Interviewer: The target is cytochrome C from Campylobacterota: MKKIICAIFFGTCLLSTSLYASTVKGKIFYAQYLKPVCGFNGEVMGKKHTVSEWKTFYDNNQLSLAIKALCPNAPLMTTEKDLTNLYHFLSSFASDSGNVPSCN

The starting antibody Fv, numbered sequentially along each chain, is: VH: EVQLVQSGAEVKKPGSSVKVSCKASGGTFRKGDISWVRQAPGQGLEWMGVIVPILGLTDYAQKFQGRVTITADESTSTAYMELSSLRSEDTAVYYCAREEWGDDGSGVTYWGQGTLVTVSS VL: NFMLTQPHSVSESPGKTVTISCTRSSGSIDSRYVQWYQQRPGSAPTTVIYRDSERPSGVPDRFSGSIDSSSNSASLTISGLKTEDEADYYCQSPGTSRNDVVFGGGTKLTVL

Predicted complex (target, then binder):
Amino acid sequence: MKKIICAIFFGTCLLSTSLYASTVKGKIFYAQYLKPVCGFNGEVMGKKHTVSEWKTFYDNNQLSLAIKALCPNAPLMTTEKDLTNLYHFLSSFASDSGNVPSCN
Amino acid sequence: EVQLVQSGAEVKKPGSSVKVSCKASGGTFRKGDISWVRQAPGQGLEWMGVIVPILGLTDYAQKFQGRVTITADESTSTAYMELSSLRSEDTAVYYCAREEWGDDGSGVTYWGQGTLVTVSS
Amino acid sequence: NFMLTQPHSVSESPGKTVTISCTRSSGSIDSRYVQWYQQRPGSAPTTVIYRDSERPSGVPDRFSGSIDSSSNSASLTISGLKTEDEADYYCQSPGTSRNDVVFGGGTKLTVL
Repeated sequence: MKKIICAIFFGTCLLSTSLYASTVKGKIFYAQYLKPVCGFNGEVMGKKHTVSEWKTFYDNNQLSLAIKALCPNAPLMTTEKDLTNLYHFLSSFASDSGNVPSCN
Repeated sequence: EVQLVQSGAEVKKPGSSVKVSCKASGGTFRKGDISWVRQAPGQGLEWMGVIVPILGLTDYAQKFQGRVTITADESTSTAYMELSSLRSEDTAVYYCAREEWGDDGSGVTYWGQGTLVTVSS
Repeated sequence: NFMLTQPHSVSESPGKTVTISCTRSSGSIDSRYVQWYQQRPGSAPTTVIYRDSERPSGVPDRFSGSIDSSSNSASLTISGLKTEDEADYYCQSPGTSRNDVVFGGGTKLTVL
């Protein structure tokens, strides 16, 4: 996987090309399937855990459980690709991710 | 270092239930998960389910759905596994296994000593 | 889900090197981490490799883990074999759906 580092100090994207695409797909998936039943956007959900916590849930196949804990009405998500996309999206807004520069 | 101490061996009749305990010491109880894994005599390892204390939720392998209940008591750092409607094929050593989470995600798994459950008429 | 296939047994002499394979039946071995557990006779399993290739504290560096994407497999390699390495070895990886865990069938290592 090629990485594009958004940290040429200021205002550049830290996400690789494929990681960025996965994050965008995760945002779209959240908006379509989760936001209507959770009542809040995915950035709010992302801030509920640290980067390390989101990674642990993903590594352990516990991401669907973690989402259901924050949104009891969330559907069970079993598709590996959707879960990978959601992981990249949610972890990009983790409570400790505020150290990642904006890509503007 | 994480240590896991399980309750002692049990002999059960078919149709009954068993509840095995697993007391964790060392580490922080909320910073990890606890799985239950069994091993029938001469066989391999079979995952049964997990409790994730920080989430307050459990999940189970499909094979055991409806027969297994995993709980935890954070105040005593103890997890429990209850298996109901026991059959002779449930005779196995039952292990608790705790993954202690690190700063960079998933971490090392530590295992309890095992609890032999024998189901016989 | 997928299966993780291991040889039933392997054997090798003290001081030599053995490799135990773990082949994933469907989906990519690269998609999820692989763990390796050692189980000596009559004992509980212990972790010798996690996250594909990392060793827990106290595990000798003669134990190593690797991934071969082309054969869709993981491997545990034990160099400088010692008689205390005689044990059953299991690979493990998370399943393709939420909260499922897949174990390999186990490999009995005999040190002759």

Designer: All the structures and binding effects discussed here are computed predictions, and none comes from a measurement.

Interviewer: How does heavy-chain L57Y look for binding?

Designer: Poor; predicted binding deteriorates sharply. The leucine in CDR-H2 rests against target L65 and A69, a hydrophobic patch on a helix. With tyrosine, no reliable pose emerges. The larger ring may not fit there, so the starting design remains the baseline.

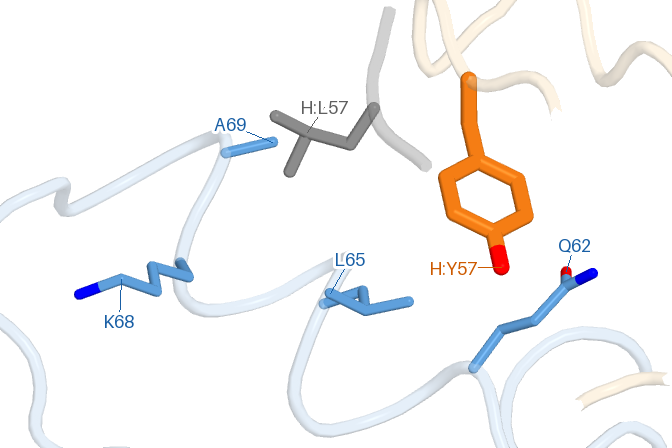
Heavy-chain L57Y near target Q62, L65, K68 and A69, with the old side chain gray, the new one orange and target residues blue. In every panel, a dashed line is a polar contact in that particular model; only those that persist from model to model count as bonds in the text.

Interviewer: Does light-chain G95L/R98L/D100N favour binding or disfavour it?

Designer: It strongly disfavours it in the prediction. In the baseline's CDR-L3, the G95 backbone hydrogen-bonds to target N61, R98 lies against target S64 and L76, and D100 grazes target N61. The mutant cannot be placed with confidence. Replacing glycine may restrict the loop's shape, but any of the three mutations could be responsible.

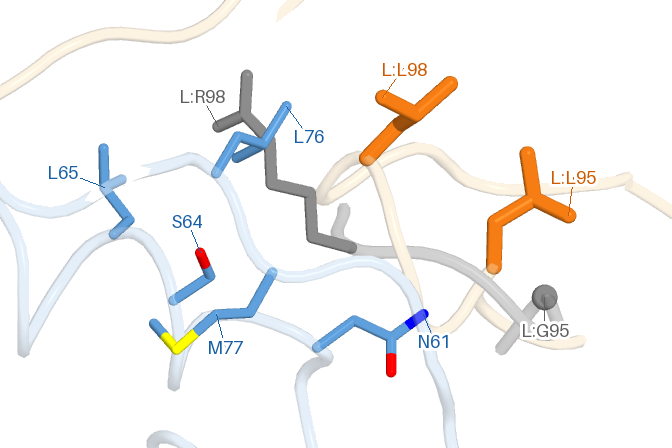
Light-chain G95L/R98L with target N61, S64, L65, L76 and M77.

Interviewer: What is the net effect of heavy-chain W101Q with light-chain T96R/S97H?

Designer: A large net loss in predicted binding, with no dependable pose. Heavy-chain W101 in CDR-H3 covers target T56 and F57, and glutamine lacks its broad aromatic face. Light-chain T96 makes only glancing contacts, while S97 bonds to target N61 through its backbone. Lost tryptophan packing is plausible, though not isolated.

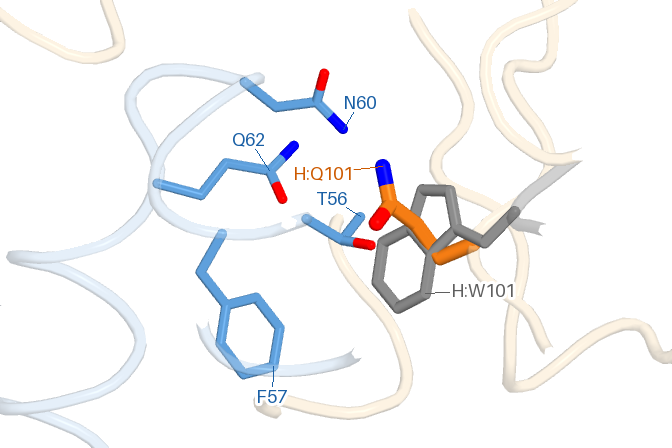
Heavy-chain W101Q laid onto the baseline pose, with target T56, F57, N60 and Q62.

Interviewer: Would you expect light-chain P94Y to help this binder engage the target?

Designer: Yes, it is predicted to help greatly. The proline in CDR-L3 hardly reaches target D59 and N61, whereas tyrosine packs against target N60. Light-chain T96 also settles against target E80. In exchange, light-chain S31 loses its hydrogen bond to target E80, heavy-chain G105 its backbone bond to target T56, and heavy-chain S106 its packing against target D59. The ring probably fills space that proline leaves open. This mutant becomes the baseline.

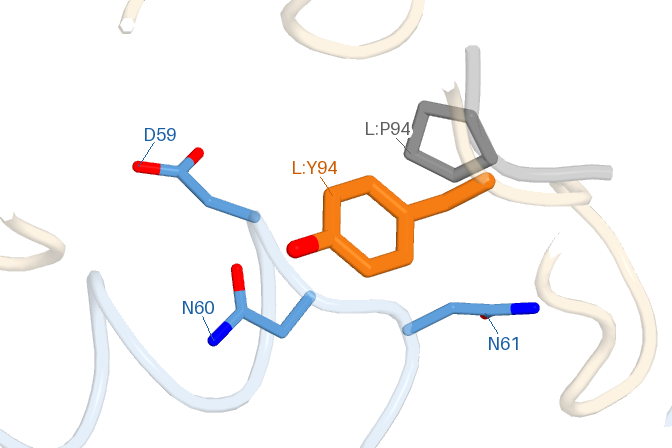
Light-chain P94Y with target D59, N60 and N61.

Interviewer: Would heavy-chain V50L likely compromise the binder's hold?

Designer: Yes, the modelled hold is badly compromised, and the pose becomes uncertain. This CDR-H2 valine only brushes target Q62, so direct contacts don't explain the loss. Leucine's extra length might disturb neighbouring binder residues.

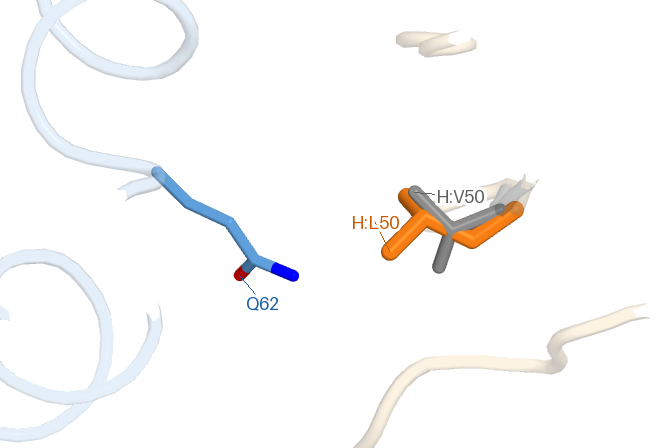
Heavy-chain V50L laid onto the baseline pose, beside target Q62.

Interviewer: Could heavy-chain E99H with light-chain S31R/Y33N give a tighter hold?

Designer: No, a much looser hold is predicted. Heavy-chain H99 keeps the hydrogen bond to target N60, and heavy-chain S106 adds another. In CDR-L1, R31 forms a salt bridge with target E80, which serine scarcely reaches. Light-chain N33 still meets target D59 but loses tyrosine's hydrogen bond to target K55. These contacts don't account for so large a loss, and a new salt bridge is evidently no guarantee of improvement.

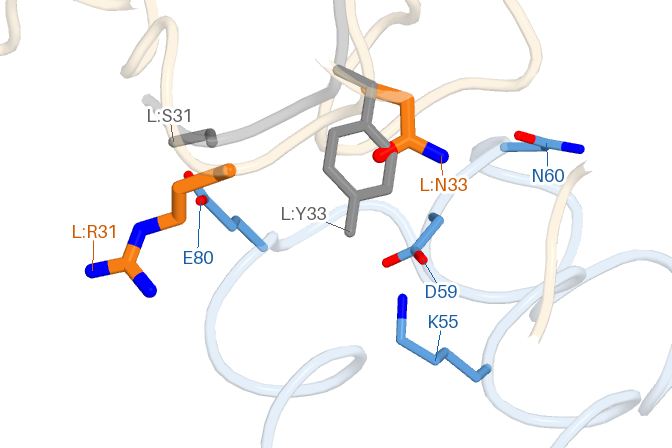
Light-chain S31R/Y33N with target K55, D59, N60 and E80.

Interviewer: How does light-chain S31T/R32Y/T96A look?

Designer: Poor; computed binding falls steeply, and no trustworthy pose remains. In the baseline, light-chain S31 and R32 touch the target only lightly, while T96 sits against target E80. Alanine may give up that packing, or tyrosine may crowd CDR-L1, but the effects cannot be separated.

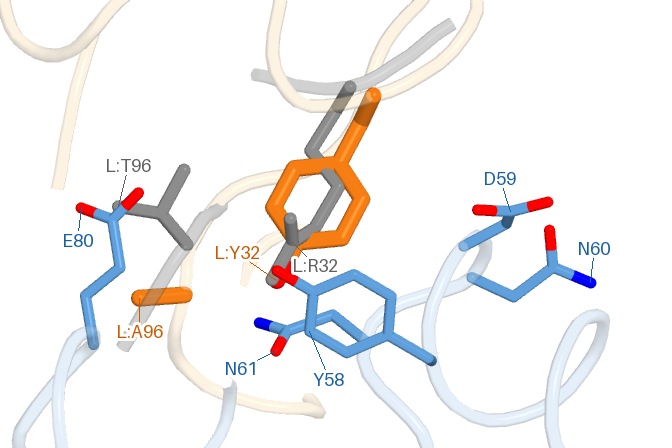
Light-chain R32Y/T96A laid onto the baseline pose, with target Y58, D59, N60, N61 and E80.

Interviewer: Does heavy-chain E99Q with light-chain Y33K/D100N favour binding or disfavour it?

Designer: It favours it in the prediction, and all three mutations enter the baseline. Heavy-chain Q99 retains the hydrogen bond to target N60. Light-chain N100 packs against and hydrogen-bonds to target N61, which aspartate only skims. Light-chain K33 gives up tyrosine's bond to target K55 and most of its contact with target D59, while light-chain R32 gains a salt bridge to target E80. Neutral amides may suit these target asparagines by offering hydrogen bonds without burying a charge, though no single mutation can take the credit.

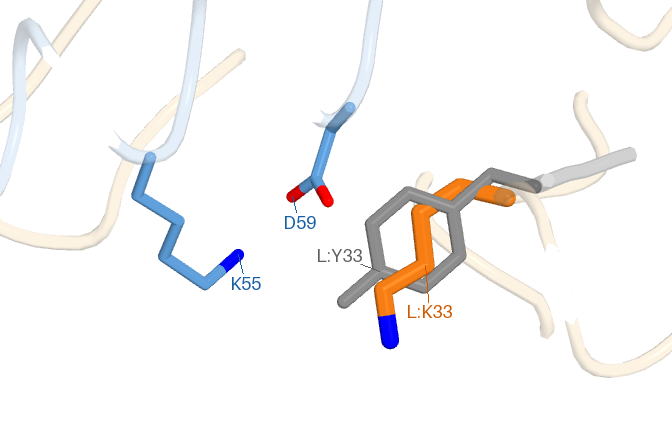
Light-chain Y33K with target K55 and D59.

Interviewer: What is the net effect of adding heavy-chain L57A and light-chain S97R/N100G?

Designer: A net gain in predicted binding, making this the new baseline. Heavy-chain A57 keeps contact with target L65 but gives up target K68 and A69. Light-chain R97, like the serine, is barely in contact, and G100 loses asparagine's hydrogen bond and packing with target N61. The contacts don't explain the gain; smaller side chains might let the loops settle more comfortably.

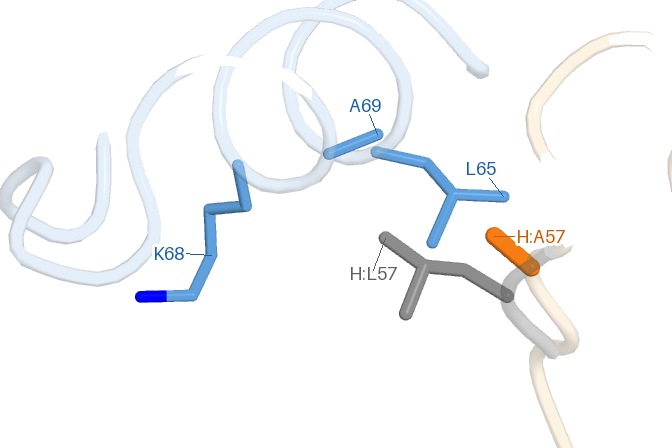
Heavy-chain L57A with target L65, K68 and A69.

Interviewer: Would you expect heavy-chain V50T/W101Y with light-chain Y94K to help engagement?

Designer: No, it is expected to hinder engagement severely, and the binder finds no convincing position. Two aromatic contacts are altered together: heavy-chain W101 on target T56 and F57, and light-chain Y94, which in this baseline both packs against and hydrogen-bonds to target N60. Either could matter, as could making heavy-chain V50 polar near target Q62.

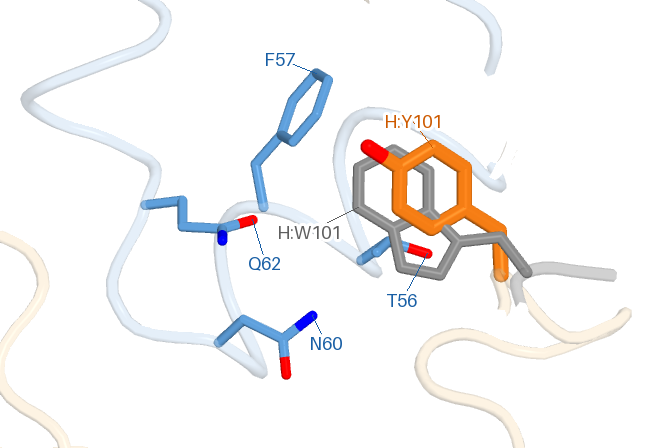
Heavy-chain W101Y with target T56, F57, N60 and Q62.

Interviewer: Would heavy-chain W101Y/D103E with light-chain R97D likely compromise the hold?

Designer: Yes, the predicted hold weakens. Heavy-chain Y101 reaches target T56 but loses target F57, while E103 preserves the backbone bond to target S52. Light-chain D97 gains a backbone bond to target N61, heavy-chain G105 gains one to target T56, and heavy-chain D104 forms a salt bridge with target K55. These polar additions may fail to repay the lost aromatic packing.

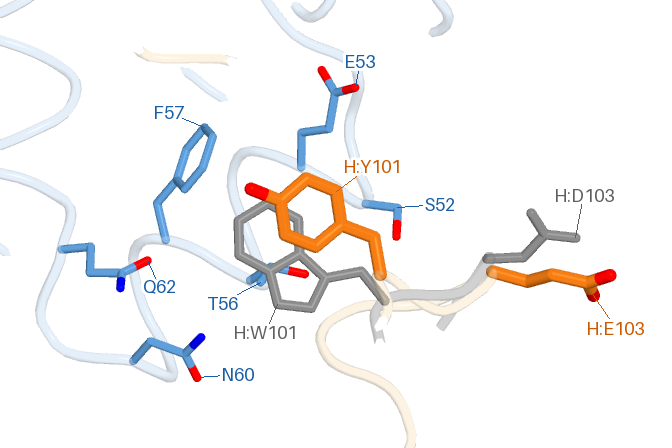
Heavy-chain W101Y/D103E with target S52, E53, T56 and F57.

Interviewer: Could heavy-chain S106T with light-chain R32L/R97L tighten the hold?

Designer: No, the modelled hold is far looser. Heavy-chain T106 loses the backbone bond to target T56. Light-chain L32 trades the salt bridge with target E80 for packing against target N61, and L97 meets target S64. Leucines against these polar residues seem a poor exchange for the lost bonds.

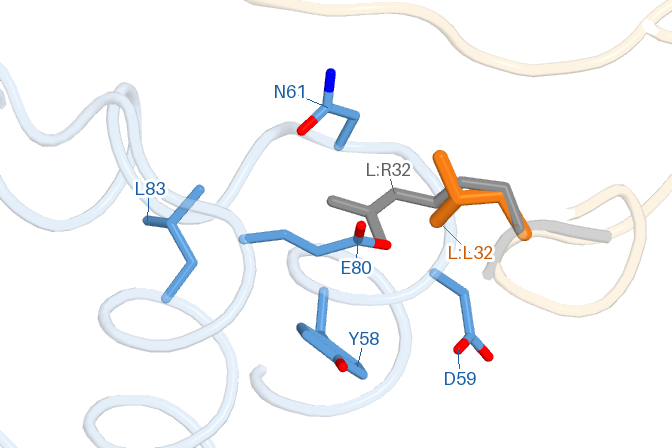
Light-chain R32L with target Y58, D59, N61, E80 and L83.

Interviewer: How does heavy-chain V50R/D103S with light-chain R32M look for binding?

Designer: Poor; predicted binding deteriorates greatly. Heavy-chain R50 hydrogen-bonds to the backbone of target N60 and N61 and leans on target Q62, while heavy-chain S103 keeps the backbone bond to target S52. Heavy-chain D59 gains contact with target L65, but heavy-chain A57 loses it, and L55 loses target A69. Light-chain M32 meets target N61 instead of bridging to target E80. Both the disturbed hydrophobic packing and the missing charge pair may contribute.

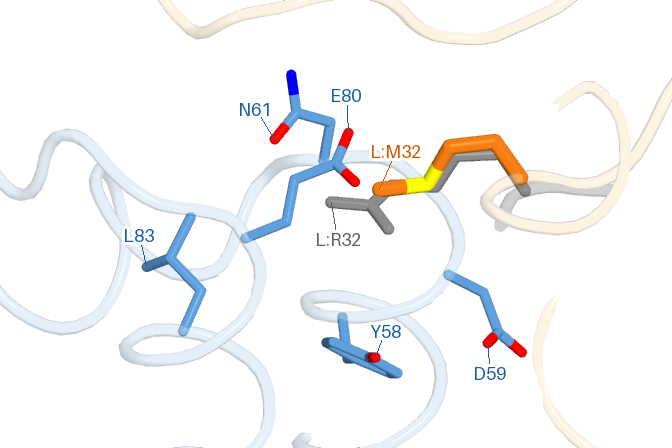
Light-chain R32M with target Y58, D59, N61, E80 and L83.

Interviewer: Does light-chain R98K favour binding or disfavour it?

Designer: Neither, it seems: predicted binding is about the same, and the baseline keeps arginine. Its backbone bonds to target N61, whereas lysine makes no lasting contact. Heavy-chain I54 also loses its packing against target E53. Those contacts appear dispensable, at least with the positive charge preserved.

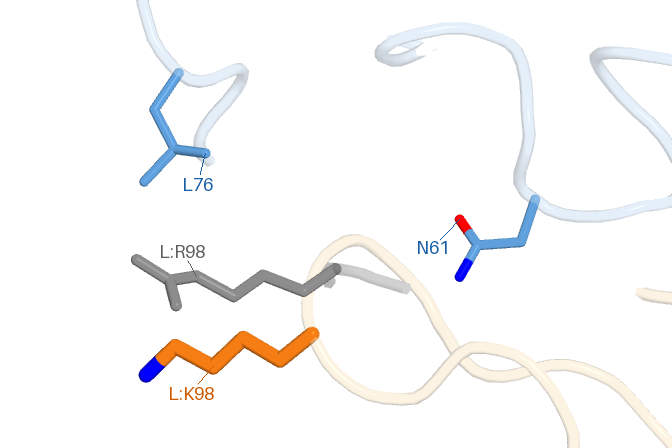
Light-chain R98K with target N61 and L76.

Interviewer: What is the net effect of heavy-chain G105S/S106H with light-chain R32S?

Designer: A large net loss in computed binding. In CDR-H3, backbone bonds to target S52 and T56 give way to a hydrogen bond from S105 to target D59 and packing of H106 against target N60. Light-chain S32 makes no stable contact, so the salt bridge to target E80 disappears. Either loop could account for the decline.

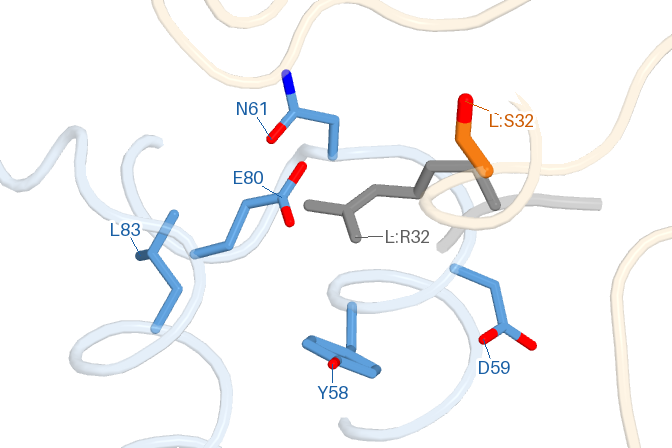
Light-chain R32S with target Y58, D59, N61, E80 and L83.

Interviewer: Would you expect heavy-chain W101M/D104G with light-chain Y94L to help engagement?

Designer: No, it is predicted to hinder it greatly. Heavy-chain M101 keeps target T56 but loses target F57, and G104 remains peripheral. Light-chain L94 still lies against target N60, without tyrosine's hydrogen bond. The pose shifts, adding contacts with target N60, N61 and Q62 but separating heavy-chain L55 from target A69 and breaking the bonds of heavy-chain Q99 and G102 to target N60 and S52. The two rings may help set the binder's orientation.

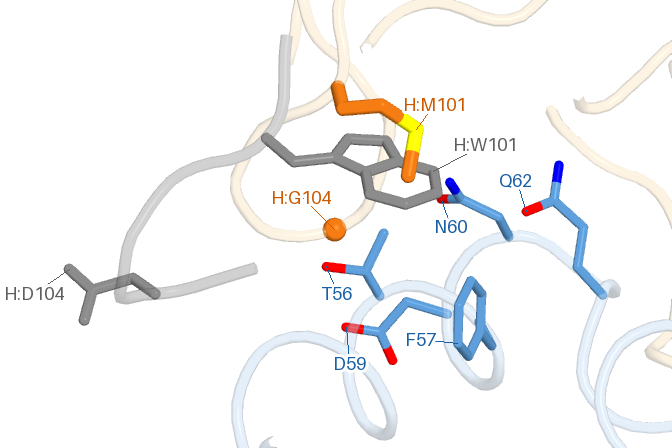
Heavy-chain W101M/D104G with target T56, F57, D59, N60 and Q62.

Interviewer: Which design comes out best overall?

Designer: The one carrying heavy-chain L57A/E99Q and light-chain Y33K/P94Y/S97R/D100G. Its predicted binding is far better than the start's, and its interface is modelled with confidence.

Its sequence is: VH: EVQLVQSGAEVKKPGSSVKVSCKASGGTFRKGDISWVRQAPGQGLEWMGVIVPILGATDYAQKFQGRVTITADESTSTAYMELSSLRSEDTAVYYCARQEWGDDGSGVTYWGQGTLVTVSS VL: NFMLTQPHSVSESPGKTVTISCTRSSGSIDSRKVQWYQQRPGSAPTTVIYRDSERPSGVPDRFSGSIDSSSNSASLTISGLKTEDEADYYCQSYGTRRNGVVFGGGTKLTVL

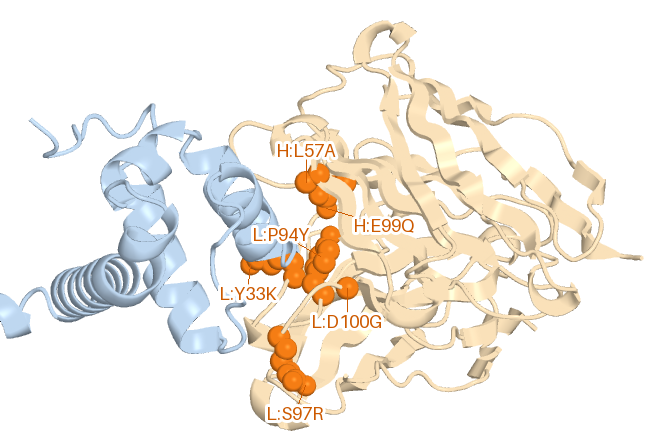
The whole final complex, with the target pale blue, the binder pale orange and side chains that differ from the start as orange spheres.

Interviewer: What does this target want from a binder?

Designer: The predictions favour hydrophobic packing on its helices, with hydrogen bonds alongside. Heavy-chain W101 covers target T56 and F57, while heavy-chain I54, L55 and A57 together cover target F57, L65, A66 and A69. Tyrosine at light-chain 94, against target N60, is the only gain traced to a single mutation.

Around these, the favoured design has heavy-chain Q99 and D33 hydrogen-bonding to target N60 and Q62 respectively, and light-chain R32 supplying a long, positive side chain for target E80. The CDR-H3 backbone bonds to target S52 and T56, and the CDR-L3 backbone to target N61, so loop shape probably matters too. Light-chain 98 accepts arginine or lysine.

The predictions argue against extra bulk at heavy-chain 50 and 57. Every mutant replacing heavy-chain W101, light-chain Y94 or light-chain R32 also fares worse, although always alongside other mutations. They favour keeping those two rings and that arginine, even when a replacement offers new contacts.